Interviewer: A methionine sits amid a greasy helical patch on this target, a PqqD family protein.

The target sequence is MKYTKEQIEEWKRKHGDLFEITVEGKGCILHRPTRQDLSYVSVLKDPIKMSETMLNQLWVVGDEEIKTDDSLFLAAIQKMQEVLEVKEAEIKKL

The starting minibinder is MDEEDEEIIEELIEKQRRIKSLVQKIEKKYGKNNPKFFAAIALKLSFNFRLQAFLFYYEEGDYNEELYKKANEAADEVLDFLEKALEED

A model of the two together, with the target as the first chain:
Amino acid sequence: MKYTKEQIEEWKRKHGDLFEITVEGKGCILHRPTRQDLSYVSVLKDPIKMSETMLNQLWVVGDEEIKTDDSLFLAAIQKMQEVLEVKEAEIKKL
Amino acid sequence: MDEEDEEIIEELIEKQRRIKSLVQKIEKKYGKNNPKFFAAIALKLSFNFRLQAFLFYYEEGDYNEELYKKANEAADEVLDFLEKALEED
Repeated sequence: MKYTKEQIEEWKRKHGDLFEITVEGKGCILHRPTRQDLSYVSVLKDPIKMSETMLNQLWVVGDEEIKTDDSLFLAAIQKMQEVLEVKEAEIKKL
Repeated sequence: MDEEDEEIIEELIEKQRRIKSLVQKIEKKYGKNNPKFFAAIALKLSFNFRLQAFLFYYEEGDYNEELYKKANEAADEVLDFLEKALEED
């Protein structure tokens, strides 16, 4: 199911920058983590719980199976990691 | 950014580089359906979140030594796990 341009712009106004993850024909739209999202997950020690919680924190819209099906979830966190990886160029701008 | 901060940040970047390399080796050795690869991905992501937390505060002018220590300790723990997983057999 595709989203309209108007829906995307509304979500951008509400959440800021967005990105899409597609896993085995299922999809979702996430927003970039805020400082509050990072603070919220930072108290968790279990990496799997941390990843699950972050996926929920960033969730805008999508196929709920991505959050509940273990196979889809694990594939989604791989793609989420690829998008959110801190880049060397971003660090050096500081 | 003073020279000490620059060296600290470069050390974290080097650890991120090593983690990325080791995760690729875990995938090559065990495959994408192995629990060790899933653990490797989750650990890498957890380190990236801690690194981002430190950098958010640093970017606003708040060098937070506790966040640095947490990110650095997480990196070392992840590296230790990944190196041991590659040496198993």

How should we read the outcomes?

Designer: Every structure and binding effect here is computed, not measured. Replacements are always in the binder, and each variant is compared with the parent, the best design so far.

Interviewer: Take Phe38 to Leu with Phe56 to Leu. In the binder's second helix, these rings touch target Leu74 and Leu38, respectively.

Designer: Predicted binding is about the same, so the parent stays. Binder Leu38 keeps its contact, while Leu56 shifts to target Arg35. Neither ring seems essential.

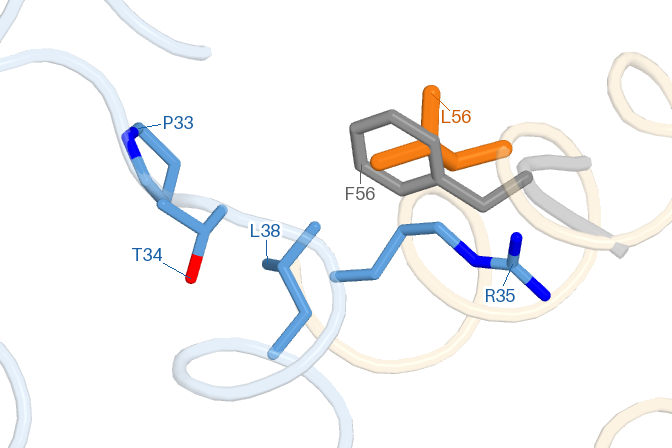
Phe56 to Leu near target Arg35 and Leu38, with the old side chain gray, the new orange and the target blue. Only one of the repeated predictions is pictured each time, with dashes for its possible hydrogen bonds; a bond that most other predictions lack is treated as absent in the text.

Interviewer: And Phe38 to Leu with Leu55 to Ala? Leu55 rests against target Ile91 and Leu94.

Designer: The pair is predicted to be harmless. Ala55 loses those contacts, but binder Leu51 reaches target Ile91, perhaps compensating.

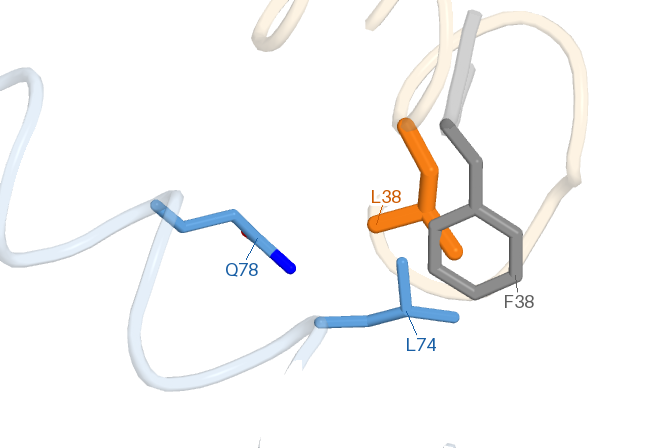
Phe38 to Leu beside target Leu74 and Gln78.

Interviewer: What about Phe38 to Tyr with Phe49 to Val? Phe49 nestles among target Leu38, Met50, Met54 and Leu84.

Designer: Predicted binding barely moves. Tyr38 still meets target Leu74, and Val49 keeps both methionines, which may be enough greasy contact.

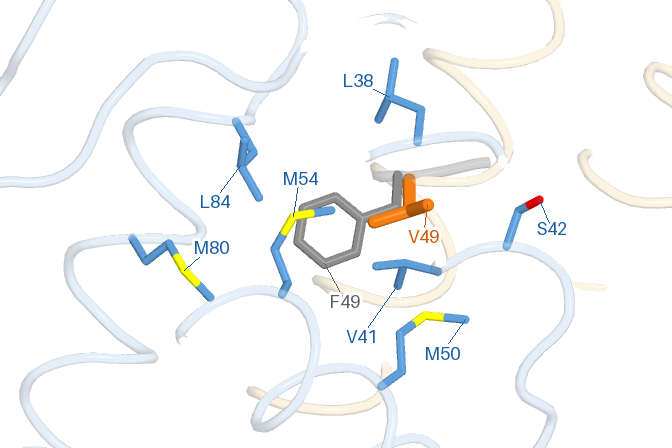
Phe49 to Val near target Met50 and Met54.

Interviewer: Phe56 to Tyr comes with Glu60 to Gln. Glu60 forms a salt bridge with target Arg35.

Designer: They are expected neither to help nor hurt. Tyr56 leans on that arginine and Gln60 lets go, suggesting the bridge is dispensable.

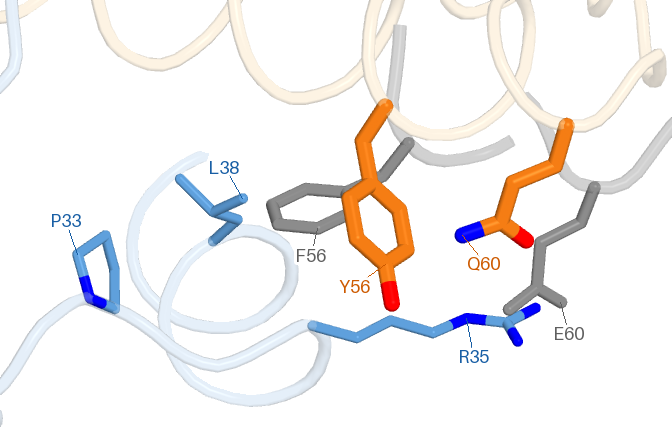
Phe56 to Tyr and Glu60 to Gln near target Arg35.

Interviewer: How about Asn48 to Gln with Glu60 to Ala? Asn48 grazes target Gln81, Glu85 and Val86.

Designer: Predicted binding holds level. Gln48 lies against target Glu85, and the salt bridge again goes without apparent cost.

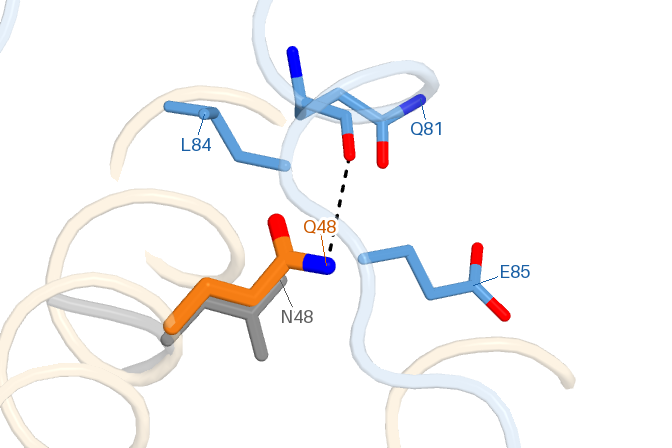
Asn48 to Gln beside target Gln81 and Glu85.

Interviewer: Consider Phe49 to Met, in the greasy patch, with Glu59 to Leu, which starts against target Leu94.

Designer: This variant is expected to bind much like the parent. Leu59 keeps its partner, and Met49 retains target Met50, Met54 and Leu84. A flexible hydrophobic chain apparently serves here.

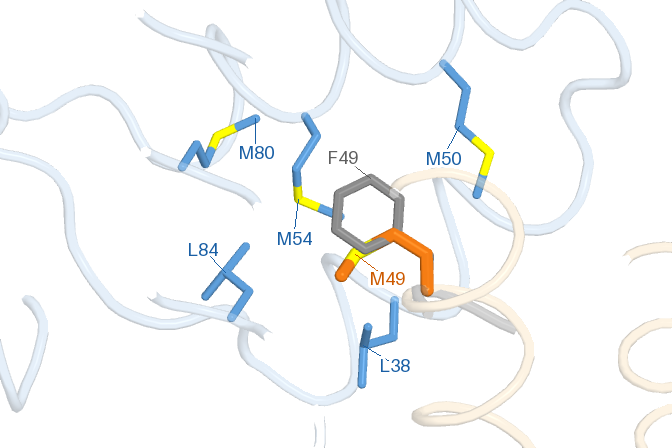
Phe49 to Met among target Met50, Met54 and Leu84.

Interviewer: What of Ala42 to His? The alanine touches target Pro47 and Ile48.

Designer: It is predicted to be harmless. Histidine adds target Ile77 and a hydrogen bond to Ser51, but binder Phe49 loses target Leu38, possibly cancelling the gain.

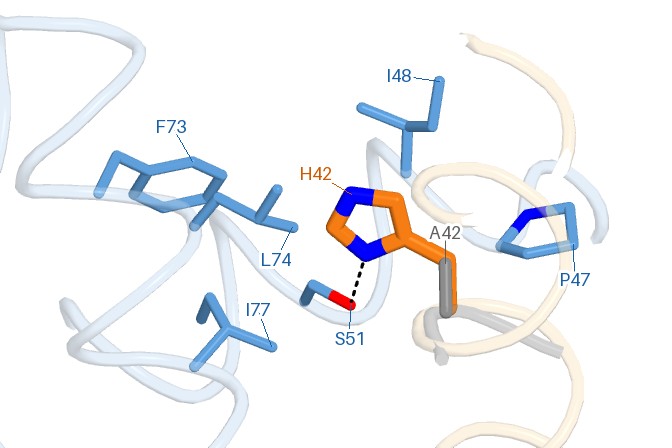
Ala42 to His near target Pro47, Ser51 and Ile77.

Interviewer: And Arg50 to His? The arginine lies on target Met50 and hydrogen-bonds to the backbone of target Leu44.

Designer: Predicted binding is essentially unchanged. Histidine keeps only the methionine contact, while binder Asn48 gains backbone bonds to target Leu84 and Val86, perhaps a fair trade.

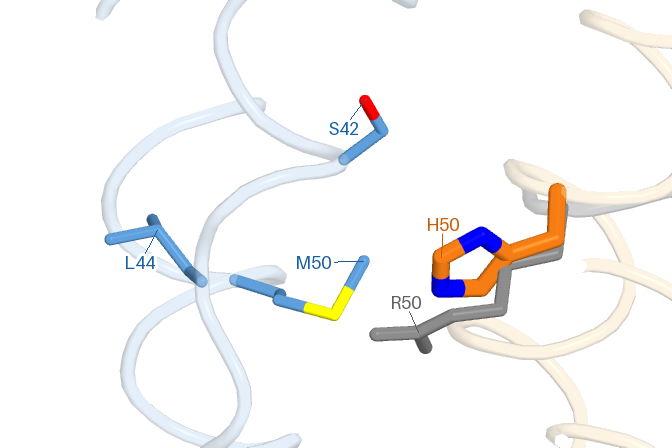
Arg50 to His near target Leu44 and Met50.

Interviewer: Take Leu45 to Gln with Asn48 to Ser. Leu45 touches target Gln81, which Asn48 skims.

Designer: No real change in binding is predicted. Gln45 keeps that contact, suggesting room for polarity, and Ser48 only brushes target Glu85. We still have the starting parent.

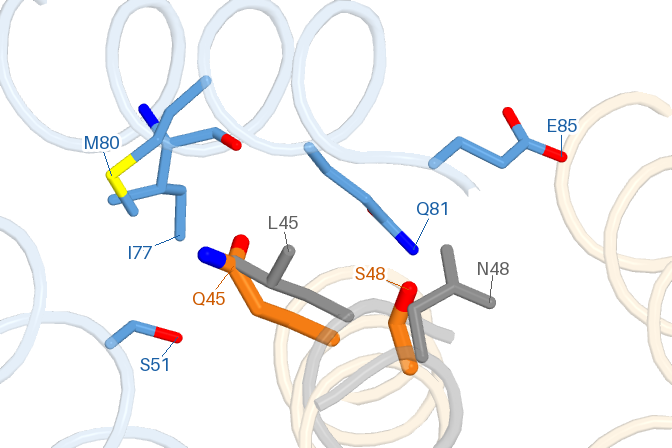
Leu45 to Gln and Asn48 to Ser near target Gln81 and Glu85.

Interviewer: What about Asn48 to Thr with Phe56 to Glu? The asparagine is loosely engaged, and the ring sits on target Leu38.

Designer: Predicted binding is stronger, and this becomes the parent. Thr48 settles against target Leu84, while Glu56 hardly touches target Arg35 and Leu38. Threonine's methyl may suit the leucine, and an acid may suit the nearby arginine, but neither replacement is tested alone.

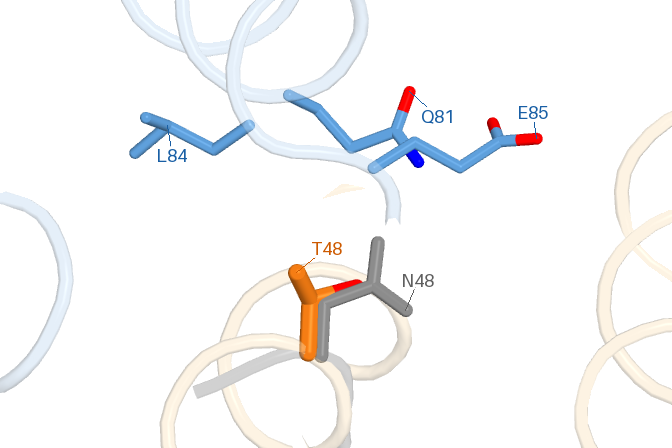
Asn48 to Thr beside target Gln81 and Leu84.

Interviewer: Now Arg50 to Ile with Ala53 to Leu. Arg50 touches target Met50 and bonds to the backbone at Ser42 and Leu44; Ala53 grazes target Leu38.

Designer: Together they are predicted to be harmless, with no gain to keep. Ile50 nearly disengages, while Leu53 reaches target Arg35, Leu38 and Ser39. New packing may offset the lost bonds.

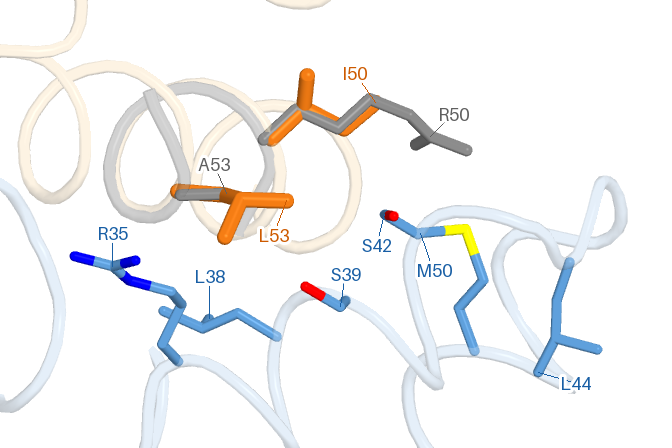
Ala53 to Leu and Arg50 to Ile near target Leu38, Ser42 and Met50.

Interviewer: And Gln52 to Arg with Leu67 to Phe? Gln52 touches target Leu38 and bonds to the backbone of target Leu84. Leu67, in the third helix, has no lasting target contact.

Designer: This is expected to be a much stronger binder, and it takes over as parent. Arg52 keeps those contacts and adds target Val86, a backbone bond to Glu85 and a salt bridge to Glu90, despite the nearby positive Arg32. Phe67 only brushes target Ser39. Arginine's reach and charge are a plausible explanation, though the replacements are not separated.

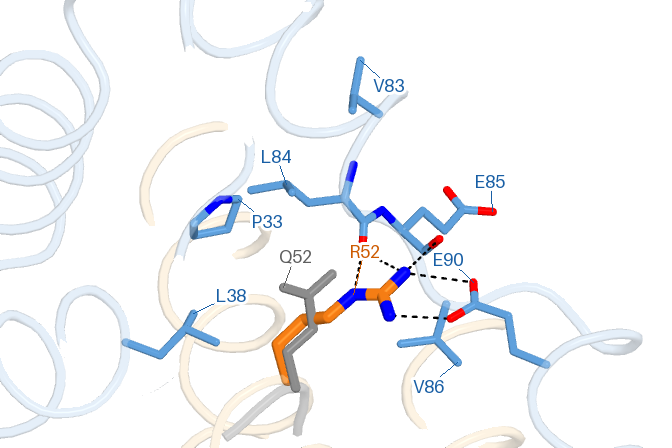
Gln52 to Arg near target Leu84, Glu85 and Glu90.

Interviewer: How does Ser46 to Tyr with Phe67 to Gln fare? Ser46 sits against target Pro47 and Met50, and Phe67 skims target Ser39.

Designer: The pair is expected to hurt, so it is dropped. Tyr46 keeps both partners, but binder Arg50 loses target Met50, and Gln67 makes no steady contact. Tyrosine may crowd its neighbor, or the ring at 67 may matter more than its contacts suggest.

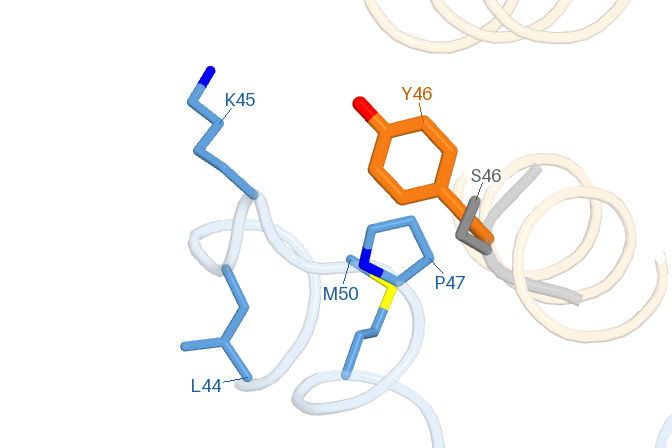
Ser46 to Tyr beside target Pro47 and Met50.

Interviewer: Consider Ile13 to Tyr with Lys44 to Tyr. Ile13, in the first helix, touches target Val86 and Ile91; Lys44 touches target Gln81.

Designer: Predicted binding stays about level, and the parent stands. Tyr13 trades target Ile91 for Glu88, bonding to its backbone, and Tyr44 hydrogen-bonds to target Glu85. Gains and losses may balance.

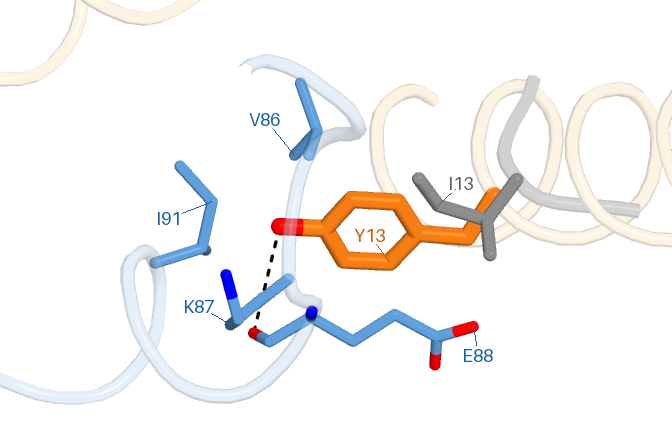
Ile13 to Tyr near target Val86, Glu88 and Ile91.

Interviewer: What about Thr48 to Arg with Phe49 to Gln? Thr48 touches target Gln81 and Leu84, while Phe49 fills the methionine patch.

Designer: Predicted binding is far weaker, and the variant is discarded. No reliable bound arrangement emerges, so new contacts are unknown. Polar groups probably suit this greasy surface poorly, but either replacement could be responsible.

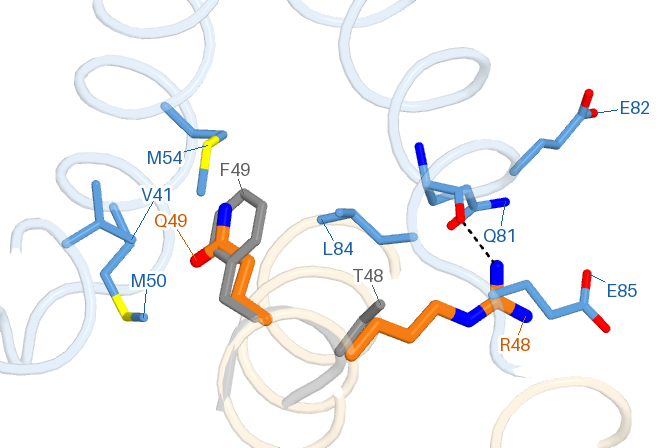
Phe49 to Gln and Thr48 to Arg near target Met50, Met54 and Leu84.

Interviewer: And Lys44 to Tyr alone, where the lysine lies against target Gln81?

Designer: It is predicted to be helpful and joins the parent. Tyrosine stays against target Gln81 and hydrogen-bonds to both it and Glu85, so a ring with a hydroxyl seems to suit this polar edge. Ile13 to Tyr probably masked the benefit earlier.

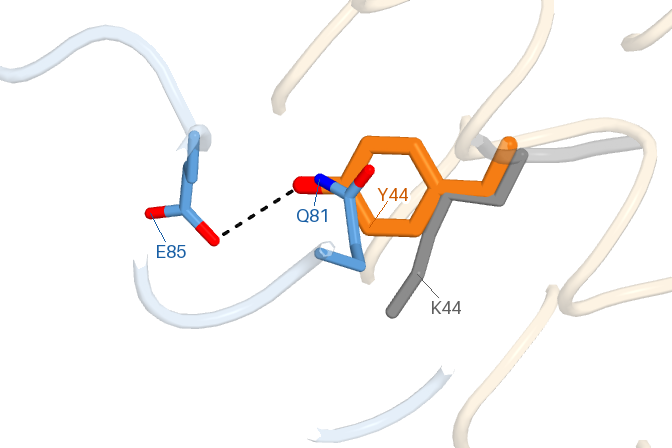
Lys44 to Tyr beside target Gln81 and Glu85.

Interviewer: Take Phe38 to Ser with Glu60 to Asp. Phe38 now touches target Ile48, Phe73, Leu74 and Ile77; Glu60 barely reaches target Arg35.

Designer: Little change in binding is predicted, so neither is kept. Ser38 retains only target Leu74, while Asp60 forms a salt bridge with Arg35. The bridge may compensate, or the ring may contribute little.

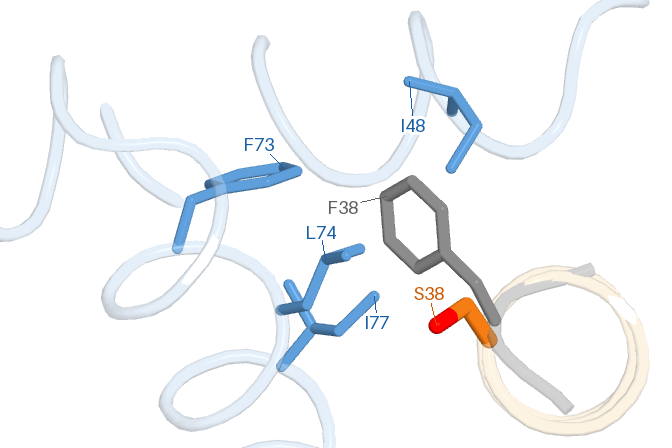
Phe38 to Ser near target Phe73, Leu74 and Ile77.

Interviewer: What of Leu45 to Gln alone? The leucine touches target Ser51, Ile77 and Gln81.

Designer: It is predicted to be harmless but is not adopted. Glutamine hydrogen-bonds to all three, Ile77 through its backbone, while binder Tyr44 loses its bond to target Gln81. The new bonds may merely replace what is lost.

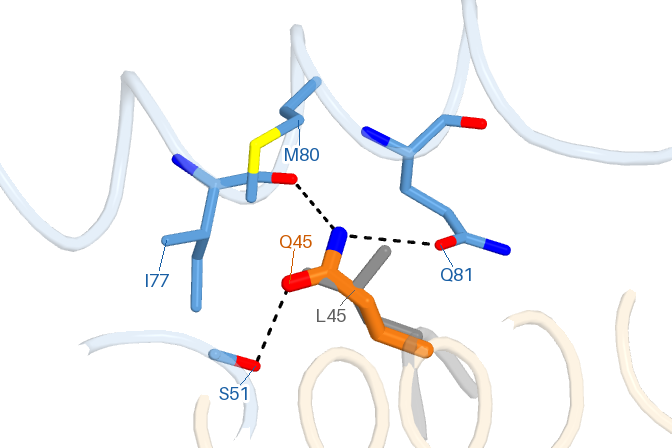
Leu45 to Gln among target Ser51, Ile77 and Gln81.

Interviewer: Which design comes out best?

Designer: The one carrying Lys44 to Tyr, Asn48 to Thr, Gln52 to Arg, Phe56 to Glu and Leu67 to Phe. Its modelled interface is confident, and its predicted binding is far stronger than the start's.

Its sequence is MDEEDEEIIEELIEKQRRIKSLVQKIEKKYGKNNPKFFAAIALYLSFTFRLRAFLEYYEEGDYNEEFYKKANEAADEVLDFLEKALEED

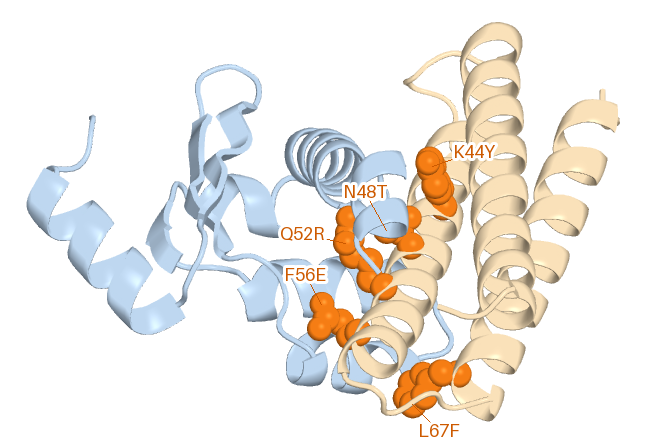
The final complex, with the target pale blue, the binder pale orange and the replaced side chains as orange spheres.

Interviewer: So what does this target want?

Designer: The predictions favor a helix with a hydrophobic residue at binder position 49, facing target Met50 and Met54, and a small threonine at 48 against target Leu84. They favor tyrosine at 44 for target Gln81 and Glu85, and arginine at 52 reaching the target's loop backbone and Glu90. Glu56 and Phe67 belong to improved pairs, but their own contributions are unresolved. Binder positions 38, 45 and 60 are forgiving.

The predictions disfavor Arg48 with Gln49, Tyr46 with Gln67, and probably tyrosine at 13, where isoleucine keeps contact with target Ile91. Extra hydrogen bonds alone do not guarantee stronger predicted binding.